Biochemist: The target is a CBS domain-containing protein from Pseudonocardia, possibly just one domain of it: MRVQDVMRRAGTVEAGMPIPTASAVLAARGDEVAPVADSSGRLVGVVTRGDLAGPVLPNGWQLELDPEAVVAAVMTHRPVVVRPGDDLGAVVSLMRTRALPAVAVGDGARVVGVLLLADAARAVDPVGR

The starting binder is a nanobody, numbered sequentially rather than by an antibody scheme: QVQLQESGGGLEQAGDSLRLSCAASGLIFSDSNMGWFRQAPGKEREFVAYIKWSGAVKYYTNSVKGRFTISRDNAKNTVYLQMNSLKPEDTAVYYCARTIQETGPFYPSVYDYWGQGTQVTVSS

In silico complex, binder last:
């Protein structure tokens, strides 16, 4: 099984986009994850809807987010990029070892999609927990 | 050689304030996510507060929210814990720690460097 069999196509968001704006954009697109580009269009990160919403905290714990924070502040910067033709099992191993919830999928100089660990793990281990 | 060096611990009375510092060297501080943990006698080391490398994202455990404030100064490679309204339950050795991982910041096992700790004692 290859990365391209499980990956999602997703439009980019800008690193300087406000977090509420990016969250609304991902929701409107139905995207769980997006590649992050800088002002020149270069890939600089990967962000999930979970990153934009913050982690689920134990009851009574506090999240404090700078109200001026942008996507770059919460994204995975220096993203791991894999190829559409890469072996899915090998990429799942990498993602688990590095604790990466998502990776970018590139085809030459371009980002063509994203791979979610949840999707990839389900595909390589279809017998549900 | 990576070092994290806590300072500012001491003996305080309940209701007092105290500021802890953790100076980092030998690492890229601007890429480092930082946490404060504490360990009371006979207890497991527990999460207190976390600040992301960007400074824009902070987490606090329930028992310290509203009383403690984590901050960082990247020019000085230093993370701080401002501790207000101290309680006897805050008595512990406080540890500074660093991780470059983006998930699981509440668990000690995620952190790859630790300070030696600084004692905070709060009397009633």

Where do they meet?

Structural biologist: Mainly along the target's strand from Gln62 to Leu65, the loop before it, and a stretch from Ala73 to Arg78. The binder's CDR2 and adjoining framework pair with that strand, backbone to backbone, while CDR1 reaches target Arg78 and CDR3 reaches Leu57, Trp61 and Ala99. All structures and binding effects here are inferred by computation, not observed.

Biochemist: Is the variant with D31Y, K58H, Y59L and F106Y predicted to bind more strongly than the starting design, our reference?

Structural biologist: No, more weakly. It has no reliable pose, so only the old contacts guide us. Binder Asp31 forms a salt bridge with target Arg78, which tyrosine cannot replace. Binder Lys58 lies against target Glu64, and Tyr59 and Phe106 both touch target Leu57. Any of the changes could be responsible.

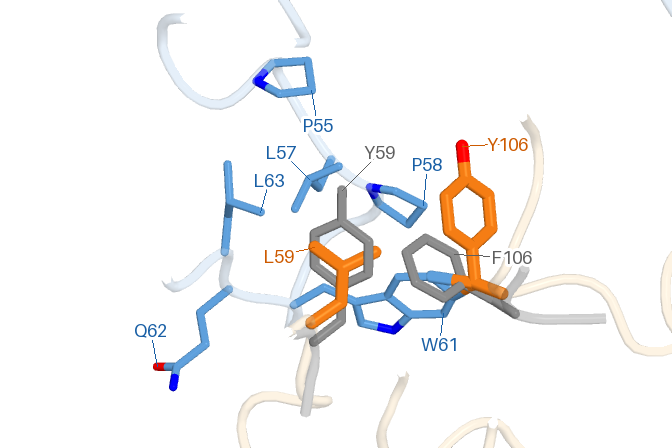
Y59L and F106Y near target Pro55, Leu57, Trp61 and Leu63, with old side chains gray, new ones orange and target residues blue. Dashes in these pictures mark polar contacts in a single prediction; the text goes by what most predictions agree on, which may be fewer bonds.

Biochemist: Would S54Y, K58Y and T103V be expected to raise or lower binding?

Structural biologist: Lower it, most likely. Binder Ser54 and Thr103 hydrogen-bond to the target backbone at Ala73 and Ala99. Tyrosine is far bulkier than serine, and valine lacks a hydroxyl, so both bonds may be lost, but the new placement is too uncertain to tell.

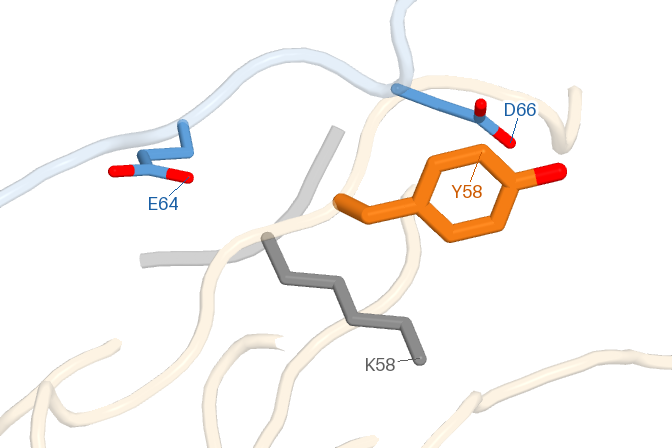
K58Y beside target Glu64 and Asp66.

Biochemist: Before I order K58R with F106L, does the pair hurt binding?

Structural biologist: Yes, predicted binding suffers. Arginine keeps the positive charge beside target Glu64, and leucine keeps a hydrophobic group where binder Phe106 meets target Leu57 and Trp61. With no dependable model of the complex, the contacts don't explain the loss.

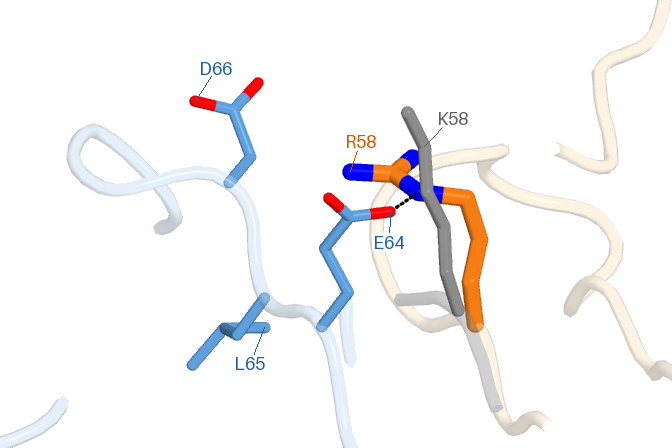
K58R with target Glu64, Leu65 and Asp66.

Biochemist: Is K58R with Q101M and E102Y a stronger binder in the predictions?

Structural biologist: Yes, stronger, and it becomes the reference. Binder Arg58 keeps lysine's backbone bond and packing with target Glu64 and adds salt bridges to Glu64 and Asp66, plausibly because its broad guanidinium group can reach both acids. Binder Tyr102 rests on target Met75 and Thr76, where glutamate only grazed the surface. Met101, like the glutamine before it, just brushes target Ala99. The changes share the credit.

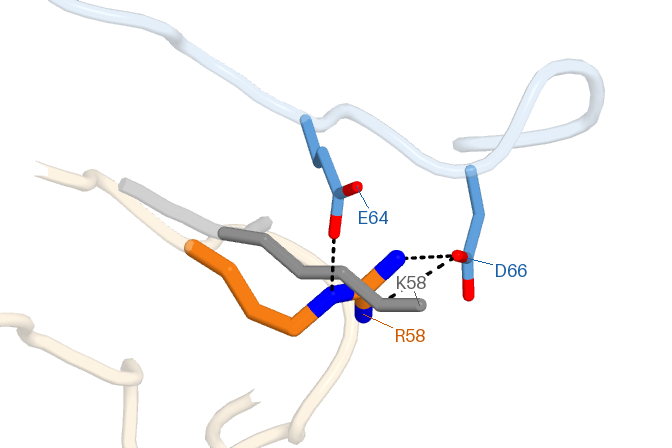
K58R alongside target Glu64 and Asp66.

Biochemist: From there, should S54I, R58L, Y102K and F106M raise or lower binding?

Structural biologist: Lower it sharply, most likely. No trustworthy pose emerges. Leucine cannot make binder Arg58's salt bridges, and isoleucine lacks Ser54's hydroxyl, so polar anchors may be missing. The rings at binder positions 102 and 106 also go, which prevents singling out a cause.

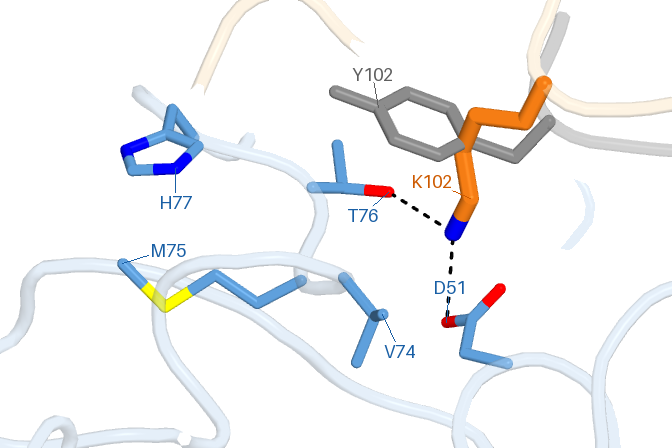
Y102K near target Met75, Thr76 and His77.

Biochemist: Would V57I, R58Y and Y59H hurt binding?

Structural biologist: Yes, predicted binding suffers badly. The variant cannot be placed with confidence. All these binder residues run along the target's strand: Val57 touches it lightly, Arg58 pairs with its acids, and Tyr59 lies on Leu63 and nearby Pro55. Losing a charge and adding a more polar ring could both matter.

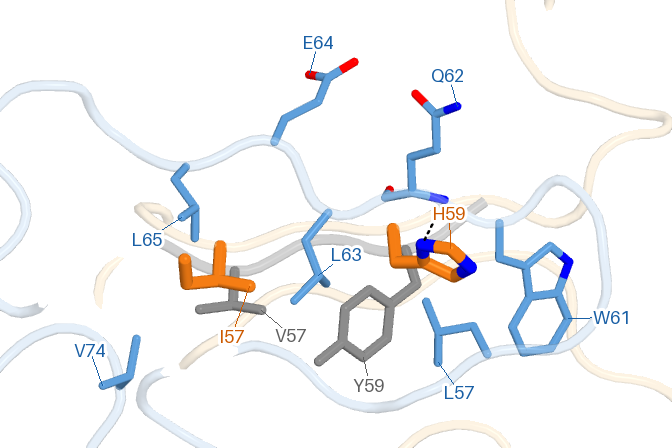
Y59H and V57I near target Leu57, Leu63, Leu65 and Val74.

Biochemist: Is Y59K alone predicted to be stronger than the reference?

Structural biologist: No, far weaker, and this time one change is responsible. Binder Tyr59 covers target Pro55 and Leu63, both nonpolar. There is no credible pose for the lysine variant, but I infer that its charge is costly to bury there.

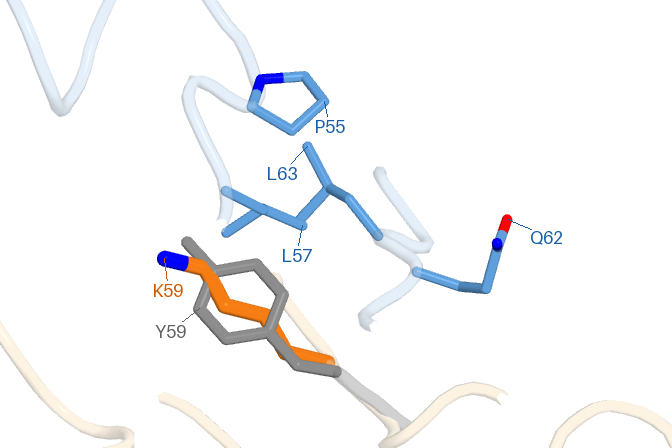
Y59K with target Pro55, Leu57, Gln62 and Leu63.

Biochemist: Would Y102H be expected to raise or lower binding?

Structural biologist: Neither; it would likely leave binding about unchanged. The binder's smaller histidine ring keeps contact with target Thr76 but gives up Met75, suggesting that the latter adds little. The reference keeps tyrosine.

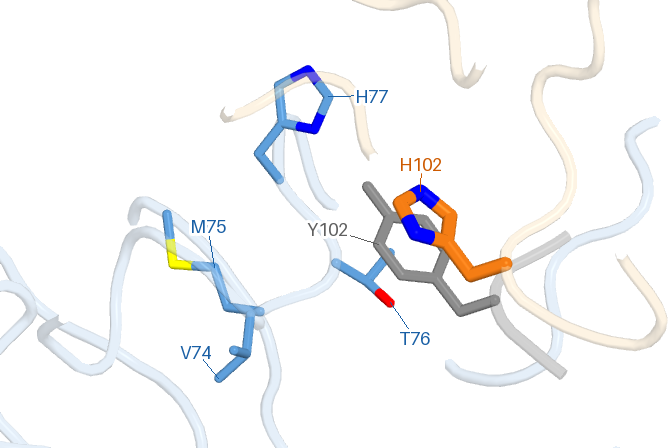
Y102H beside target Met75, Thr76 and His77.

Biochemist: Before A56V, I100G, Y102A and F106L go on the order sheet, do they hurt?

Structural biologist: Yes, predicted binding drops steeply. Binder Ala56 sits against target Asp66, bonded backbone to backbone, and valine might crowd it. The other changes shrink binder side chains that touch target Ala99, Met75, Thr76, Leu57 and Trp61. Without a settled pose, crowding and lost packing remain guesses.

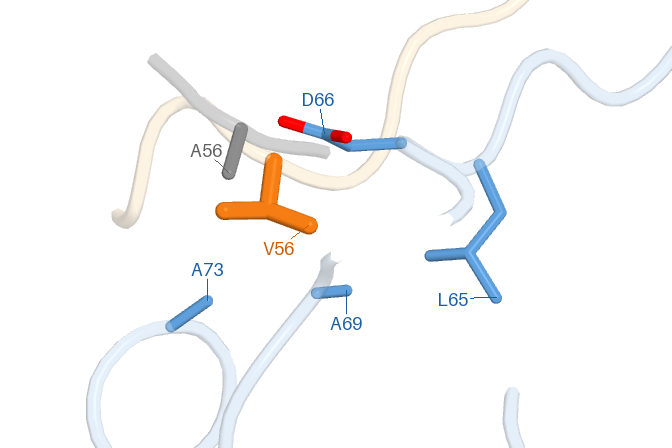
A56V near target Leu65, Asp66, Ala69 and Ala73.

Biochemist: Does the variant with K52I, W53T, A56H and M101W come out stronger in the predictions?

Structural biologist: No, much weaker. Its position on the target is unresolved. Threonine removes the large ring that binder Trp53 lays on target His77, and histidine adds bulk beside target Asp66. Binder Lys52 and Met101 make only glancing contacts, though that doesn't clear their replacements.

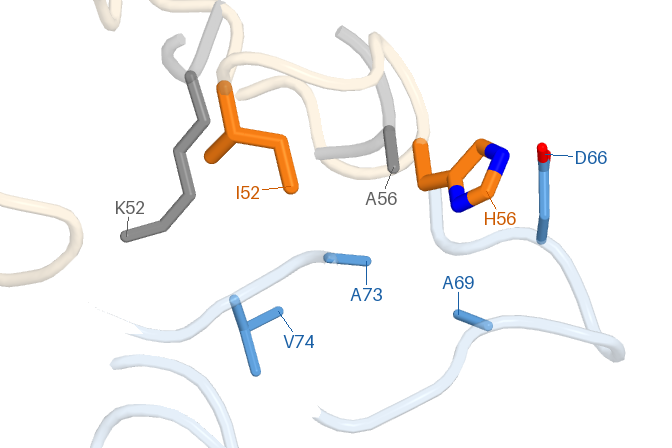
A56H and K52I near target Asp66, Ala69, Ala73 and Val74.

Biochemist: Which way should Y59V move binding?

Structural biologist: Up, most likely, and it becomes the reference. Binder Val59 touches target Leu57, where tyrosine touched Pro55 and Leu63, and binder Thr61 loses its hydrogen bond to target Trp61. Those contacts alone don't explain a gain. Set beside lysine's result, it suggests that this patch suits a compact, nonpolar side chain and needs no ring.

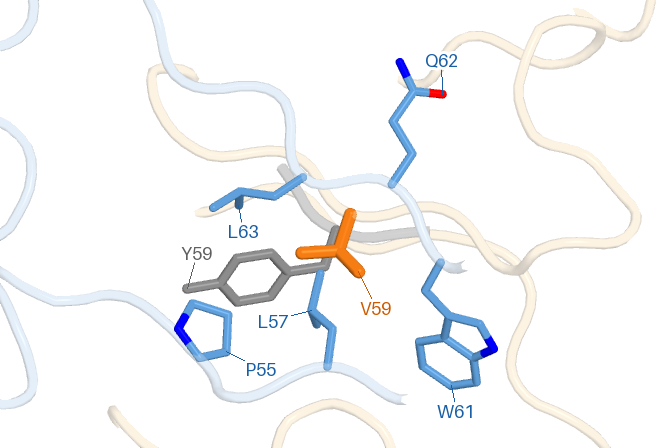
Y59V with target Pro55, Leu57, Trp61 and Leu63.

Biochemist: If I add S30T and V57M, does binding suffer?

Structural biologist: No, the pair is predicted to help, and both are carried forward. Binder Val57 only skimmed the target, whereas the longer, flexible methionine settles against Gly54, Leu63 and Leu65. Binder Thr30 brushes target His77 much as serine did. Fuller hydrophobic packing is the likelier explanation, though no trial separates the changes.

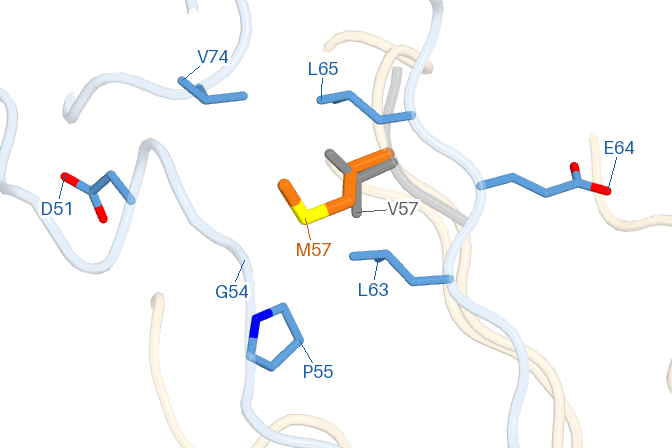
V57M among target Gly54, Pro55, Leu63, Leu65 and Val74.

Biochemist: Is S54V predicted to bind more strongly than that reference?

Structural biologist: No, far more weakly. Valine still touches target Ala73 but loses the hydrogen bond binder Ser54 makes to its backbone. Elsewhere, binder Asp31 loses its hydrogen bond to target His77 and its packing on Arg78, while Met57 shifts from target Gly54 to Pro55. The small hydroxyl probably helps seat the binder, consistent with the poorer variants carrying tyrosine or isoleucine here.

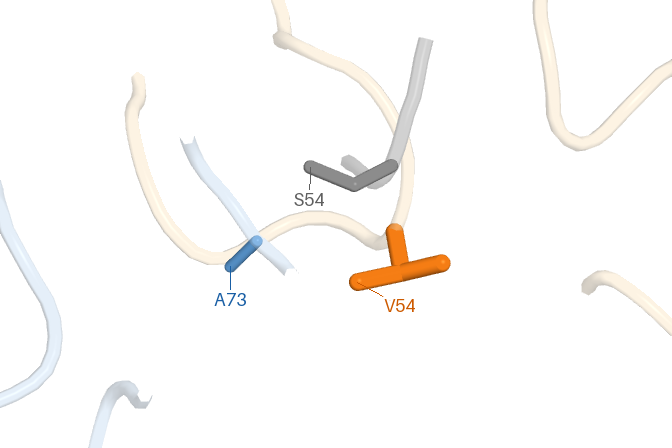
S54V next to target Ala73.

Biochemist: Would you expect D31Q, M57S and M101W to raise or lower binding?

Structural biologist: Lower it a great deal, most likely. No convincing pose remains. Glutamine lacks the charge binder Asp31 offers target Arg78, serine is too short to reproduce Met57's packing, and tryptophan adds bulk where Met101 now meets target Ala99. Each could contribute.

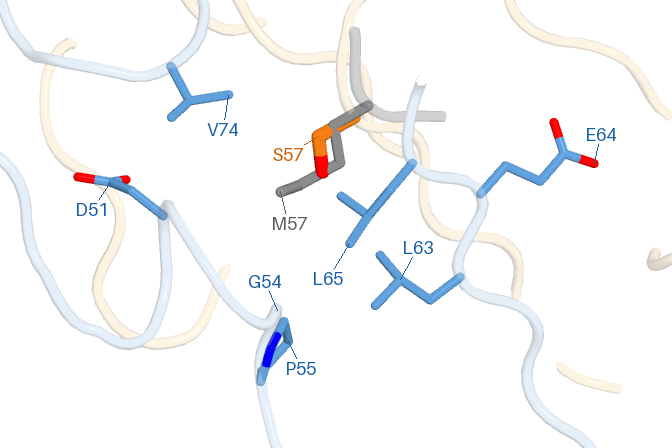
M57S near target Gly54, Leu63, Leu65 and Val74.

Biochemist: Before I order D31S, A56P and F106R, do they hurt binding?

Structural biologist: Yes, severely, by prediction. The binding mode is uncertain, but each change has a possible cost. Serine gives up the salt bridge to target Arg78. Proline has no backbone NH and could disturb pairing with target Asp66. Arginine brings a charge to where binder Phe106 covers target Pro55, Leu57 and Trp61.

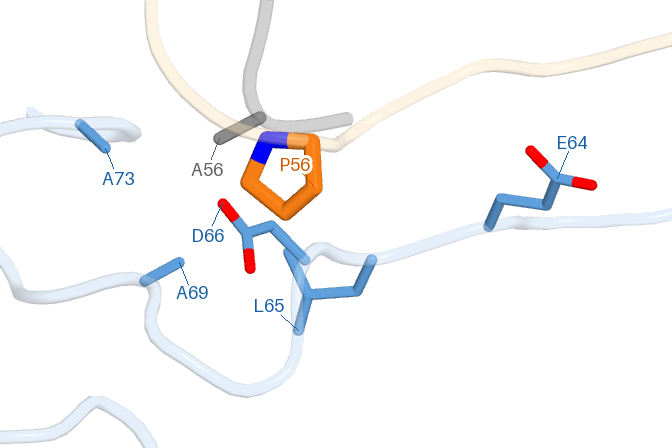
A56P, with the variant laid onto the earlier design's pose, near target Glu64, Leu65 and Asp66.

Biochemist: Is the variant with S32Y, I100H, G104D and F106L a stronger predicted binder?

Structural biologist: Yes, stronger, and all are kept. Binder Leu106 covers the same target Pro55, Leu57 and Trp61 as phenylalanine. Asp104 newly grazes target Pro55, while binder positions 32 and 100 have no persistent contact before or after. Elsewhere, binder Trp53 gains a hydrogen bond to target Met75's backbone, Arg58 regains its salt bridge to Asp66, and Val59 reaches Leu63, though Asp31 and Met101 lose some contacts. The loops may be settling differently. Since F106L also appears in weaker variants, it earns no credit alone.

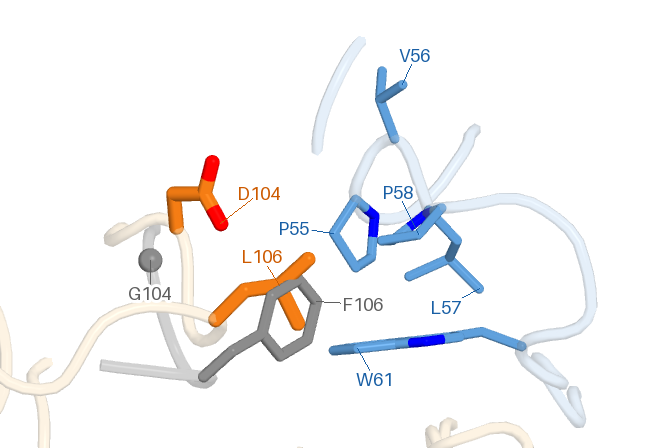
F106L and G104D near target Pro55, Leu57 and Trp61.

Biochemist: Which design is best overall?

Structural biologist: That one, predicted to bind far better than the start, with a confidently modelled interface. It carries S30T, S32Y, V57M, K58R, Y59V, I100H, Q101M, E102Y, G104D and F106L: QVQLQESGGGLEQAGDSLRLSCAASGLIFTDYNMGWFRQAPGKEREFVAYIKWSGAMRVYTNSVKGRFTISRDNAKNTVYLQMNSLKPEDTAVYYCARTHMYTDPLYPSVYDYWGQGTQVTVSS

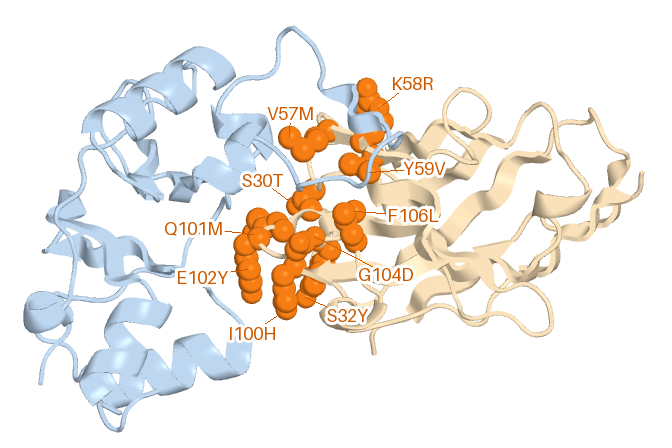
The whole final complex, with the target pale blue, the binder pale orange and side chains that differ from the start as orange spheres.

Biochemist: So what does this target want from a binder?

Structural biologist: The predictions favor backbone pairing from binder positions 56, 58 and 60 to target Asp66, Glu64 and Gln62, with small Ala56 retained and Arg58 facing the acids. They favor nonpolar side chains over the target's Pro55, Leu57, Trp61, Leu63 and Leu65: long methionine at 57, compact valine at 59, and leucine or phenylalanine at 106, with framework Phe47 also on Trp61.

Across the site, they favor binder Ser54 bonding to target Ala73, Trp53 against His77 and Asp31 paired with Arg78. Binder position 102 tolerates either ring tried, and in the final model its tyrosine has moved to the target's Arg98 to Pro101.

The clearest things to avoid are lysine at binder position 59 and trading Ser54's hydroxyl for a hydrophobic group, each supported by a single change. Bulk or proline at 56, a charge at 106, and losing the charges at 31 or 58 also look unfavorable, though that evidence comes only from combined changes.